The target is a thioesterase domain-containing protein from unclassified Candidatus Melainabacteria.

Target sequence: MTKTFDKKLGVIPVISKKGYCKFKLKVKPEHLNCGGIVHGGVLASLCDIALASSLTNSLQKDEWCVTAELNVYFLSPAFPANTLFAHGRLIRRGNTLAFVEGSVETKDKKQIVRAQGIWVIKSKLSKRIKKTKSQIRIFE

Starting minibinder: VNSNIPESATPMRIAYTADRLYDRGRRTGRAADIREAKDFVARWRDRLLRDGQTLVLEALEADVAGLN

This is the structural model for those sequences.
């Protein structure tokens, strides 16, 4: 993944499989809020990246997706000394909806964030092509 | 799949249940299963709209419309 935001954030892929991914983030000063702990927005971004990637690893080349819902539950603070590990897992891929969950934890497995979300799967093929395929009834 | 979910259900629970009902209707082809999927989406439509889940609702409606 070479997206400018993800790269600037410092997110490093560790595992990439269909339906599952793991990312690493070594905390840097620019990740901190004014109170000196990891910014909630950084944690939410890790979740978005991990959850989305667990789905996009399973998409066909003519498919893309958009976030419809991202729920993030902040469980514990994360600190400057931490290395964070973000996990994404595809729970279920339906026809047009995908359900994903994930977490962010420290090296020693302290749970920092839990997340879940809904992604909508889009195809570059038009609705017309879909209807044509469903309306192709040979000899009815 | 249990289509009798509480009125307090989250958008996630509604969407997940709807998708499972859709998949059952698609797999079995039984009229009762297809009807249940369509009725469930119709039942929760206004709730999803009030919650701003337009993308989810559009996907669900398109899916169940394709069941015959």
């Amino acid at each position: 993944m070479t997206k400018t935001f993800d790269k600037k954030l410092g997110v490093i892929p560790v595992i990439s499989k269909k339906g599952y991914c793991k990312f690493k983030l070594k905390v840097k000063p620019e990740h901190l809020n004014c109170g000196g702990i990891v910014h909630g927005g950084v944690l939410a971004s890790l979740c978005d990246i991990a959850l989305a990637s667990s789905l996009t690893n399973s998409l066909q080349k003519d498919e893309w997706c958009v976030t419809a819902e991202l729920n993030v539950y902040f469980l514990s603070p994360a600190f400057p000394a931490n290395t964070l590990f973000a996990h994404g897992r595809l729970i279920r891929r339906g026809n047009t909806l995908a359900f994903v969950e994930g977490s962010v934890e420290t090296k020693d497995k302290k749970q920092i964030v839990r997340a879940q979300g809904i992604w909508v799967i889009k195809s570059k093929l038009s609705k017309r092509i879909k209807k044509t395929k469903s309306q192709i009834r040979i000899f009815e | 799949v249990n289509s009798n979910i509480p009125e307090s259900a989250t958008p996630m629970r509604i969407a997940y249940t709807a998708d499972r009902l859709y998949d059952r209707g698609r797999r079995t082809g039984r009229a009762a299963d297809i009807r249940e999927a369509k009725d469930f989406v119709a039942r929760w439509r206004d709730r999803l709209l009030r919650d701003g889940q337009t993308l989810v609702l559009e996907a669900l409606e398109a899916d169940v419309a394709g069941l015959n």

All structures and mutation effects here come from computation, not experiment.

## Variant 1

Problem: What do Y16→F and D23→N in binder helix 1 do alongside L60→I in helix 3?

Solution: Predicted affinity decreases. F16 still lies against target R92 and F99, and I60 against target L97. Neutral N23 loses the salt bridge to target R92, a plausible cause, though binder Q53 also loses its hydrogen bond to target E69. The starting design remains the baseline.

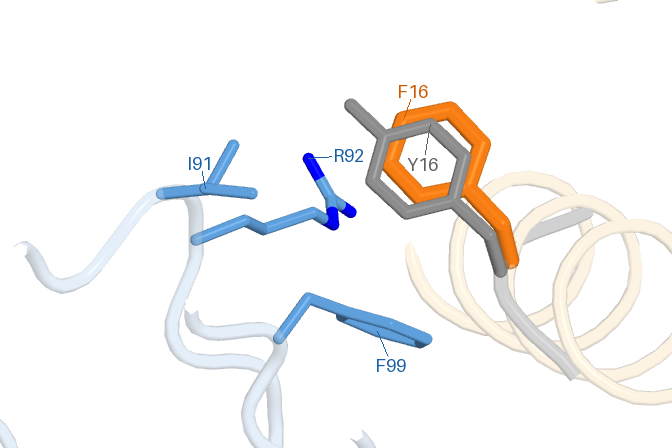
Y16→F near target R92 and F99, with the old side chain gray, the new one orange and target residues blue. The close-ups each come from a single predicted structure, whose polar contacts are dashed; the description keeps to bonds found in a majority of the models.

## Variant 2

Problem: How does helix 1 respond to M12→F and A15→S?

Solution: Predicted affinity is essentially unchanged. Like methionine, F12 covers target F99, Q116, G117 and I118, while small S15 still meets target F99. The baseline stays.

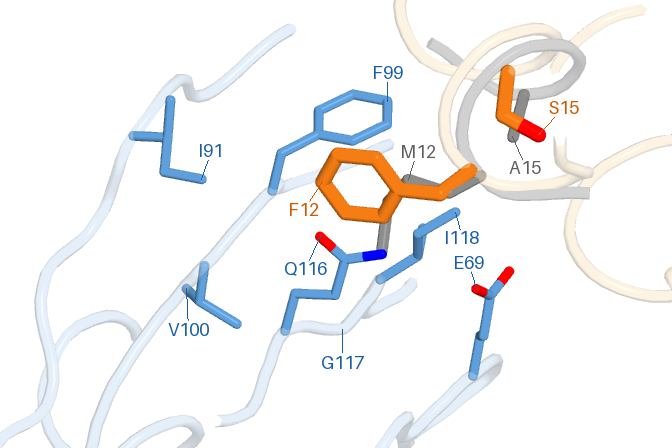
M12→F and A15→S near target F99 and I118.

## Variant 3

Problem: What happens with D19→E and A62→F?

Solution: The pair is predicted to be advantageous and becomes the baseline. Longer E19 keeps the salt bridge to target R92 and reaches target G94. In helix 3, F62 touches target T96, which alanine did not. Either addition could help.

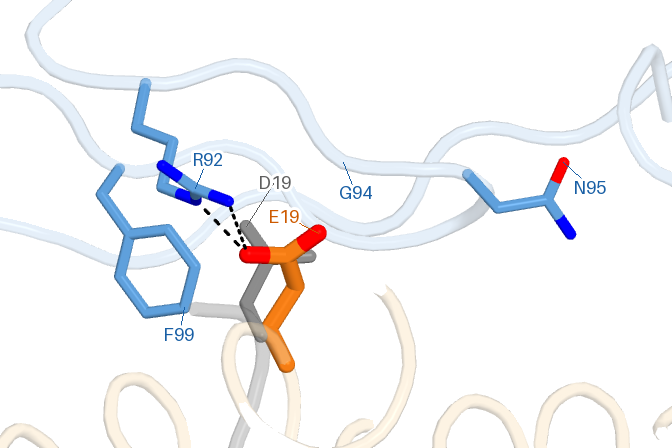
D19→E near target R92, G94 and F99.

## Variant 4

Problem: What follows from E19→D, R26→Y, L55→F and L60→A?

Solution: Predicted affinity decreases sharply, and no reliable complex emerges. D19 was already in the starting design and R26 had no lasting contact, so suspicion falls on helix 3, where the leucines rested against target A68 and L97. The baseline holds.

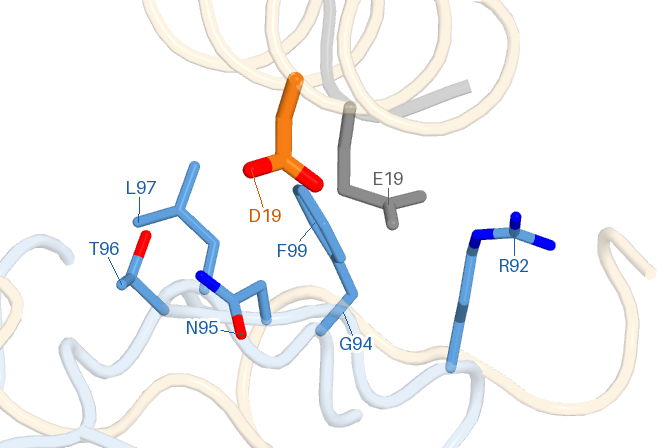
E19→D, overlaid on the earlier pose, near target R92 and F99.

## Variant 5

Problem: How do M12→H, E19→D and A59→M fare together?

Solution: Predicted affinity increases, and all three carry forward. H12 trades contact with target F99 for a hydrogen bond to target E69. D19 keeps its salt bridge to target R92 and adds a backbone hydrogen bond. M59 loses alanine's backbone bond to target T96 but lies across target T96, L97 and V120, the last of which binder L55 now also reaches.

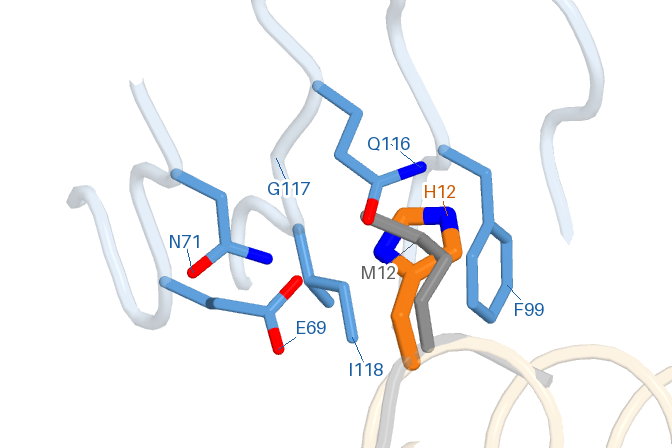
M12→H near target E69 and Q116, with the old binder overlaid on the new pose.

## Variant 6

Problem: What is the effect of H12→V, Y22→N, L60→F and V64→Y?

Solution: The set is predicted to be severely damaging and is dropped. With no dependable pose, explanations are tentative: valine cannot supply histidine's hydrogen bond to target E69, and F60 may crowd target L97.

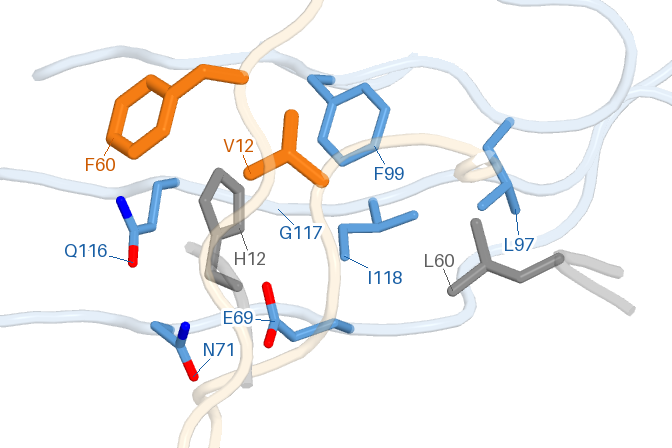
H12→V and L60→F, overlaid on the earlier pose, near target E69 and L97.

## Variant 7

Problem: What do H12→R, D19→S, M59→A and F62→E change?

Solution: Predicted affinity decreases, so the baseline stands. The binder shifts, and R12 pairs with target E101 and bonds to the backbone of target V100 and G117. These gains apparently fail to offset the losses: S19 only hydrogen-bonds to target R92, without a salt bridge, and E62 leaves target T96.

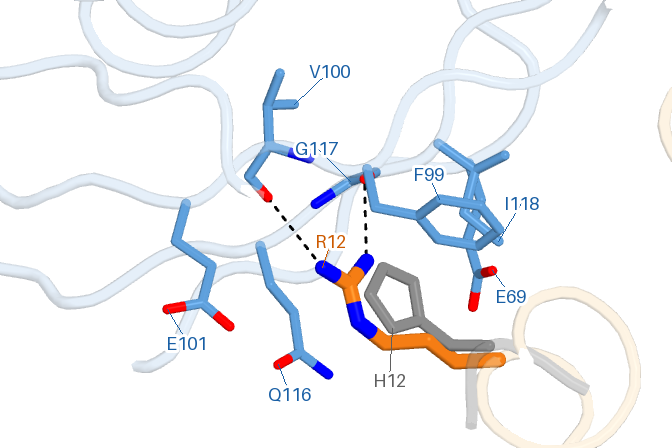
H12→R near target E69, V100, E101 and G117.

## Variant 8

Problem: How do Y16→M, Y22→F and D63→E affect the interface?

Solution: They are predicted to be damaging and are not kept. M16 loses target R92, as does the salt bridge from binder D23. F22 leaves target N95, and E63 bonds to target T96 but no longer to N95, seemingly loosening the hold on this target loop.

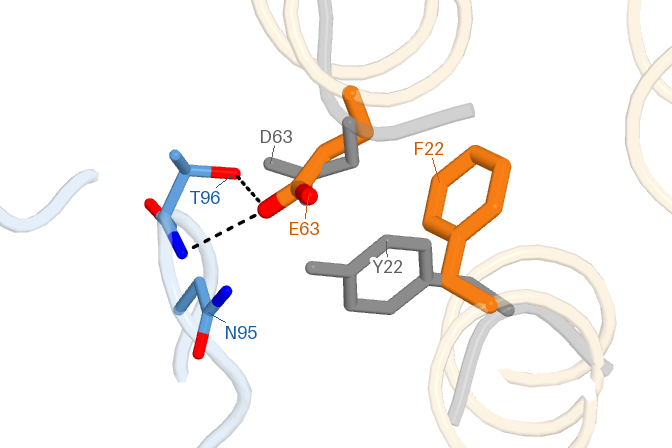
D63→E and Y22→F near target N95 and T96.

## Variant 9

Problem: What comes of R13→E, M59→A and F62→A?

Solution: Predicted affinity decreases, leaving the baseline in place. Position 13 makes no lasting contact either way. The alanines give up target T96, and A59 also loses target V120, suggesting that helix 3 benefits from larger side chains here.

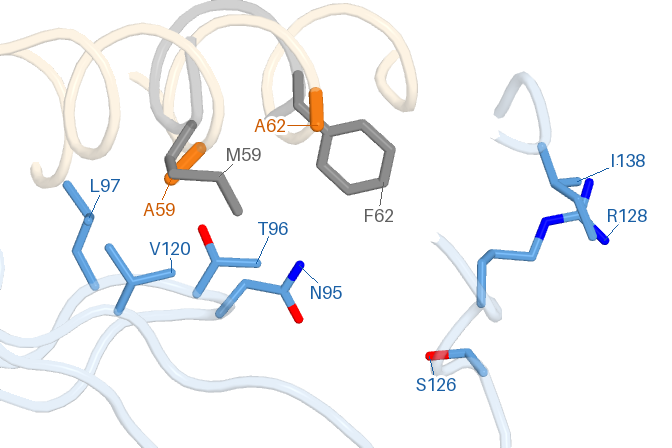
M59→A and F62→A near target T96, L97 and V120.

## Variant 10

Problem: Where do Y22→N, D23→Q and E61→R lead?

Solution: Predicted affinity decreases steeply, and the variant is discarded. N22 no longer reaches target N95, while position 61 stays out of contact. Uncharged Q23 merely grazes target R92, and binder D19 loses its backbone bond to that arginine. A weaker grip on it may explain the drop.

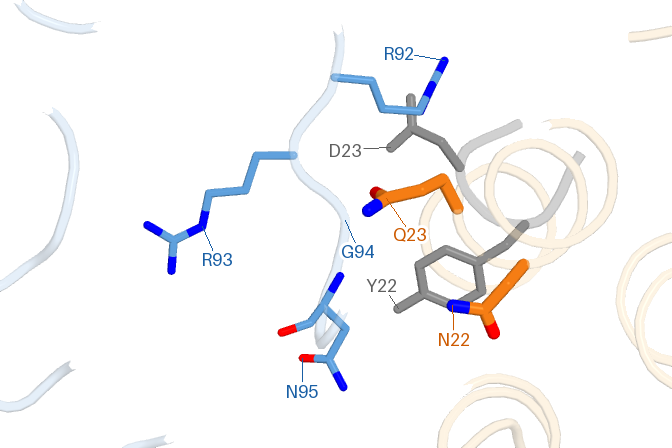
D23→Q and Y22→N near target R92 and N95.

## Variant 11

Problem: What about E36→K in helix 2, Q53→M in a binder loop, F62→E and D63→N?

Solution: These are predicted to be tolerated, and the baseline stays. K36 is off the interface, and M53 rests against target E69 instead of hydrogen-bonding to it. E62 leaves target T96, N63 bonds only to that threonine, and binder D23 loses its salt bridge. The contacts do not explain why these losses cost so little.

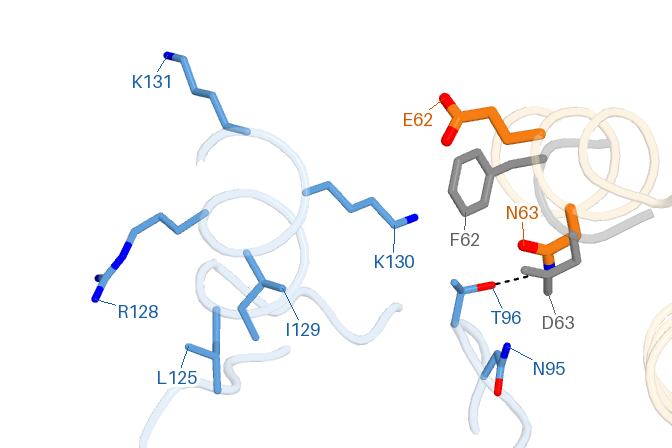
D63→N and F62→E near target N95 and T96.

## Variant 12

Problem: What results from T17→V, Y22→R, Q53→M and F62→Y?

Solution: Predicted affinity increases, giving a new baseline. V17 makes no lasting contact, R22 and Y62 retain target N95 and T96 respectively, and M53 again lies against target E69. Such similar contacts leave the gain unexplained.

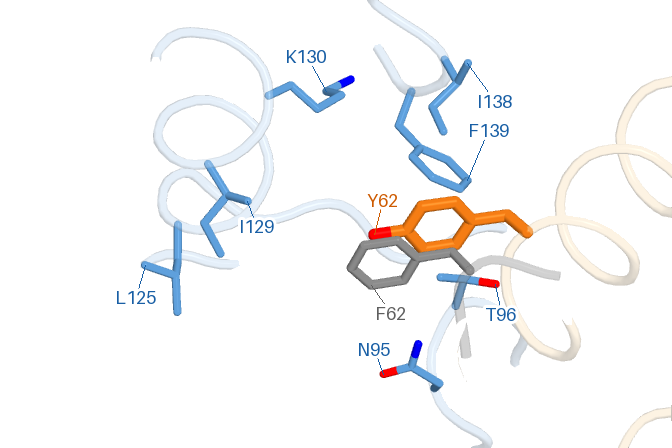
F62→Y near target N95 and T96.

## Variant 13

Problem: How do Y16→H, R22→K and L60→M compare with the baseline?

Solution: They are predicted to be strongly damaging and are set aside. Smaller H16 keeps target F99 but loses R92, while K22 and M60 only brush target N95 and L97 respectively. Conservative swaps seem to add up when each thins a contact.

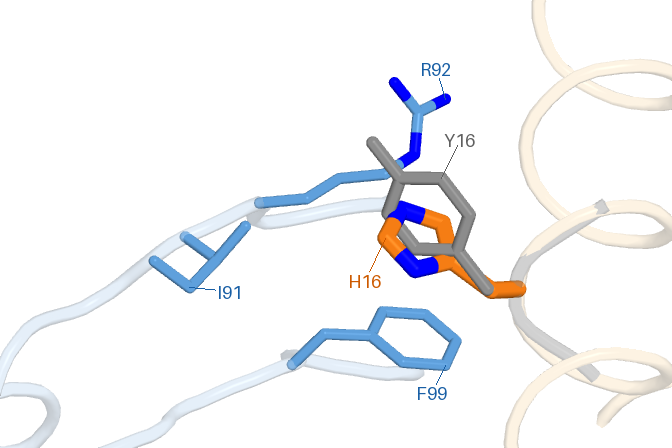
Y16→H near target R92 and F99.

## Variant 14

Problem: What do D19→W and D63→A do?

Solution: Predicted affinity decreases drastically, with no credible pose, so neither is kept. Tryptophan cannot form the salt bridge to target R92, and an alanine side chain cannot hydrogen-bond to target N95 and T96. Removing both polar anchors probably explains the result.

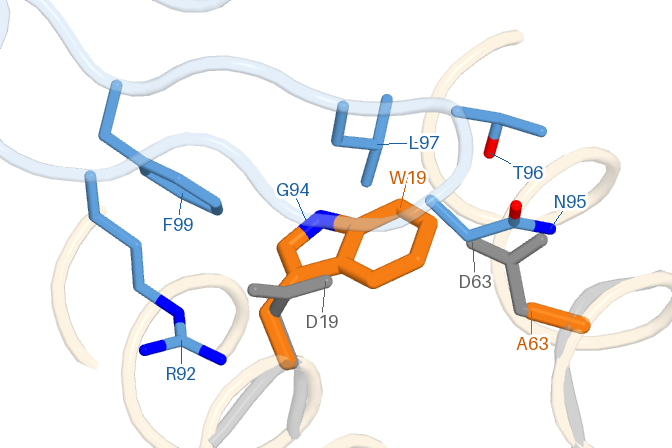
D19→W and D63→A, overlaid on the earlier pose, near target R92, N95 and T96.

## Variant 15

Problem: What happens when H12→R joins M59→A and Y62→E?

Solution: The trio is predicted to be damaging, and the baseline holds. R12 forms a salt bridge with target E69, but the binder shifts. Positions 59 and 62 both lose target T96, and binder L55 loses target V120, which may outweigh the new charge pair.

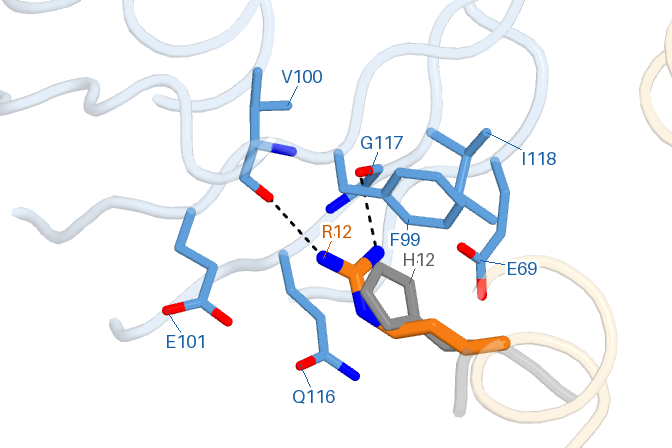
H12→R near target E69, V100 and G117.

## Variant 16

Problem: How does the binder take H12→F, R22→Y, M53→Q and M59→A?

Solution: Predicted affinity decreases, and none carries forward. Y22 keeps target N95. F12 gains target F99 but cannot hydrogen-bond to target E69, which Q53 hardly reaches. A59 regains its backbone bond to target T96 but loses target V120. Either weakened patch could be responsible.

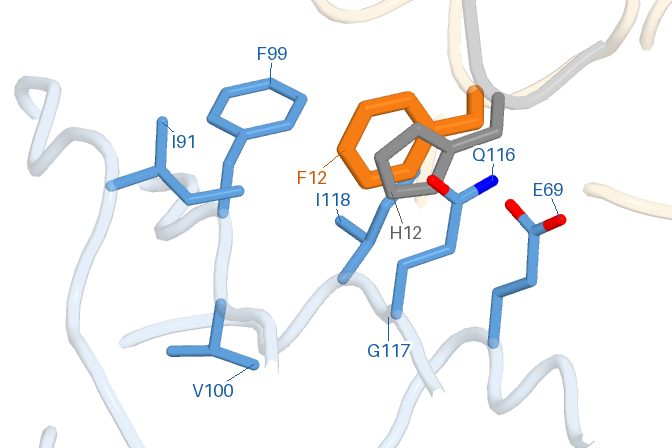
H12→F near target E69, F99 and I118.

## Variant 17

Problem: What is the outcome of H12→R, R20→Q and Y62→E?

Solution: This combination is predicted to be damaging and is dropped. Q20 removes a positive charge beside target R92, which should be favorable. However, R12 leaves target E69 for E101, and E62 loses target T96. Since M59 remains, these two mutations are the likelier culprits.

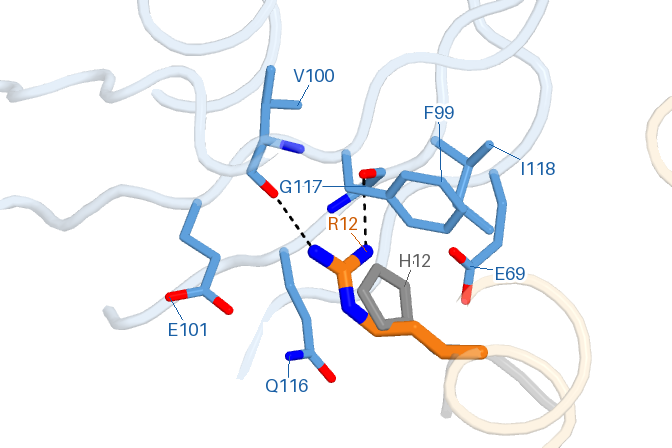
H12→R near target E69 and E101.

## Variant 18

Problem: What do D19→E, R20→Q and M59→K bring?

Solution: Predicted affinity decreases greatly, so the baseline stays. Q20 still touches target R92, but E19 forms no salt bridge with it, unlike in variant 3. K59 keeps methionine's neighbors while placing a charge beside nonpolar target L97 and V120, probably a poor match. Binder L55 also loses target A68.

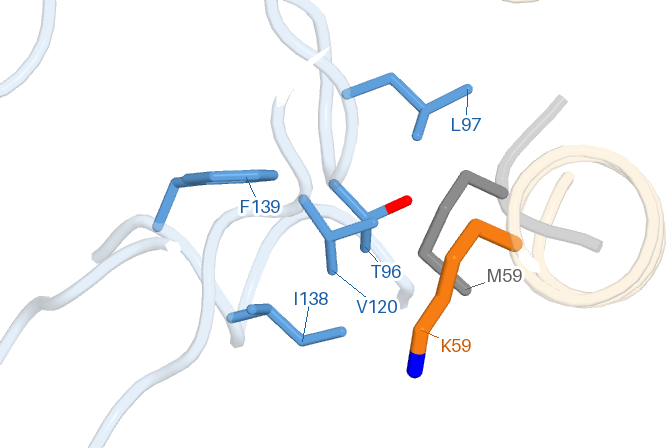
M59→K near target T96, L97 and V120.

## What the target wants

Variant 12 is the best design overall, with a confidently modelled interface and predicted affinity far above the start. It carries M12→H, T17→V, Y22→R, Q53→M, A59→M and A62→Y.

Final sequence: VNSNIPESATPHRIAYVADRLRDRGRRTGRAADIREAKDFVARWRDRLLRDGMTLVLEMLEYDVAGLN

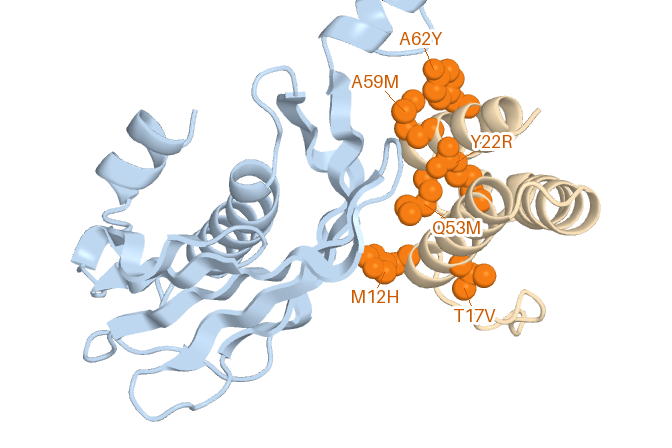
The final complex, with the target pale blue, the binder pale orange and mutated side chains as orange spheres.

Because mutations came in groups, individual preferences are inferences. In helix 1, the predictions favor acidic residues at 19 and 23 facing target R92, a large aromatic at 16 spanning target R92 and F99, and histidine at 12 bonding to target E69. Arginine or tyrosine at 22 maintains contact with target N95.

In helix 3, they favor nonpolar L55, V56, M59 and L60 over target A68, L97, I118 and V120. An aromatic at 62 covers target T96, while aspartate at 63 bonds to target N95 and T96.

The predictions argue against shrinking or charging position 59, replacing L60, or stripping the polar groups from 19 and 63 together. Arginine at 12 also appears only in variants with lower predicted affinity, despite its new salt bridges.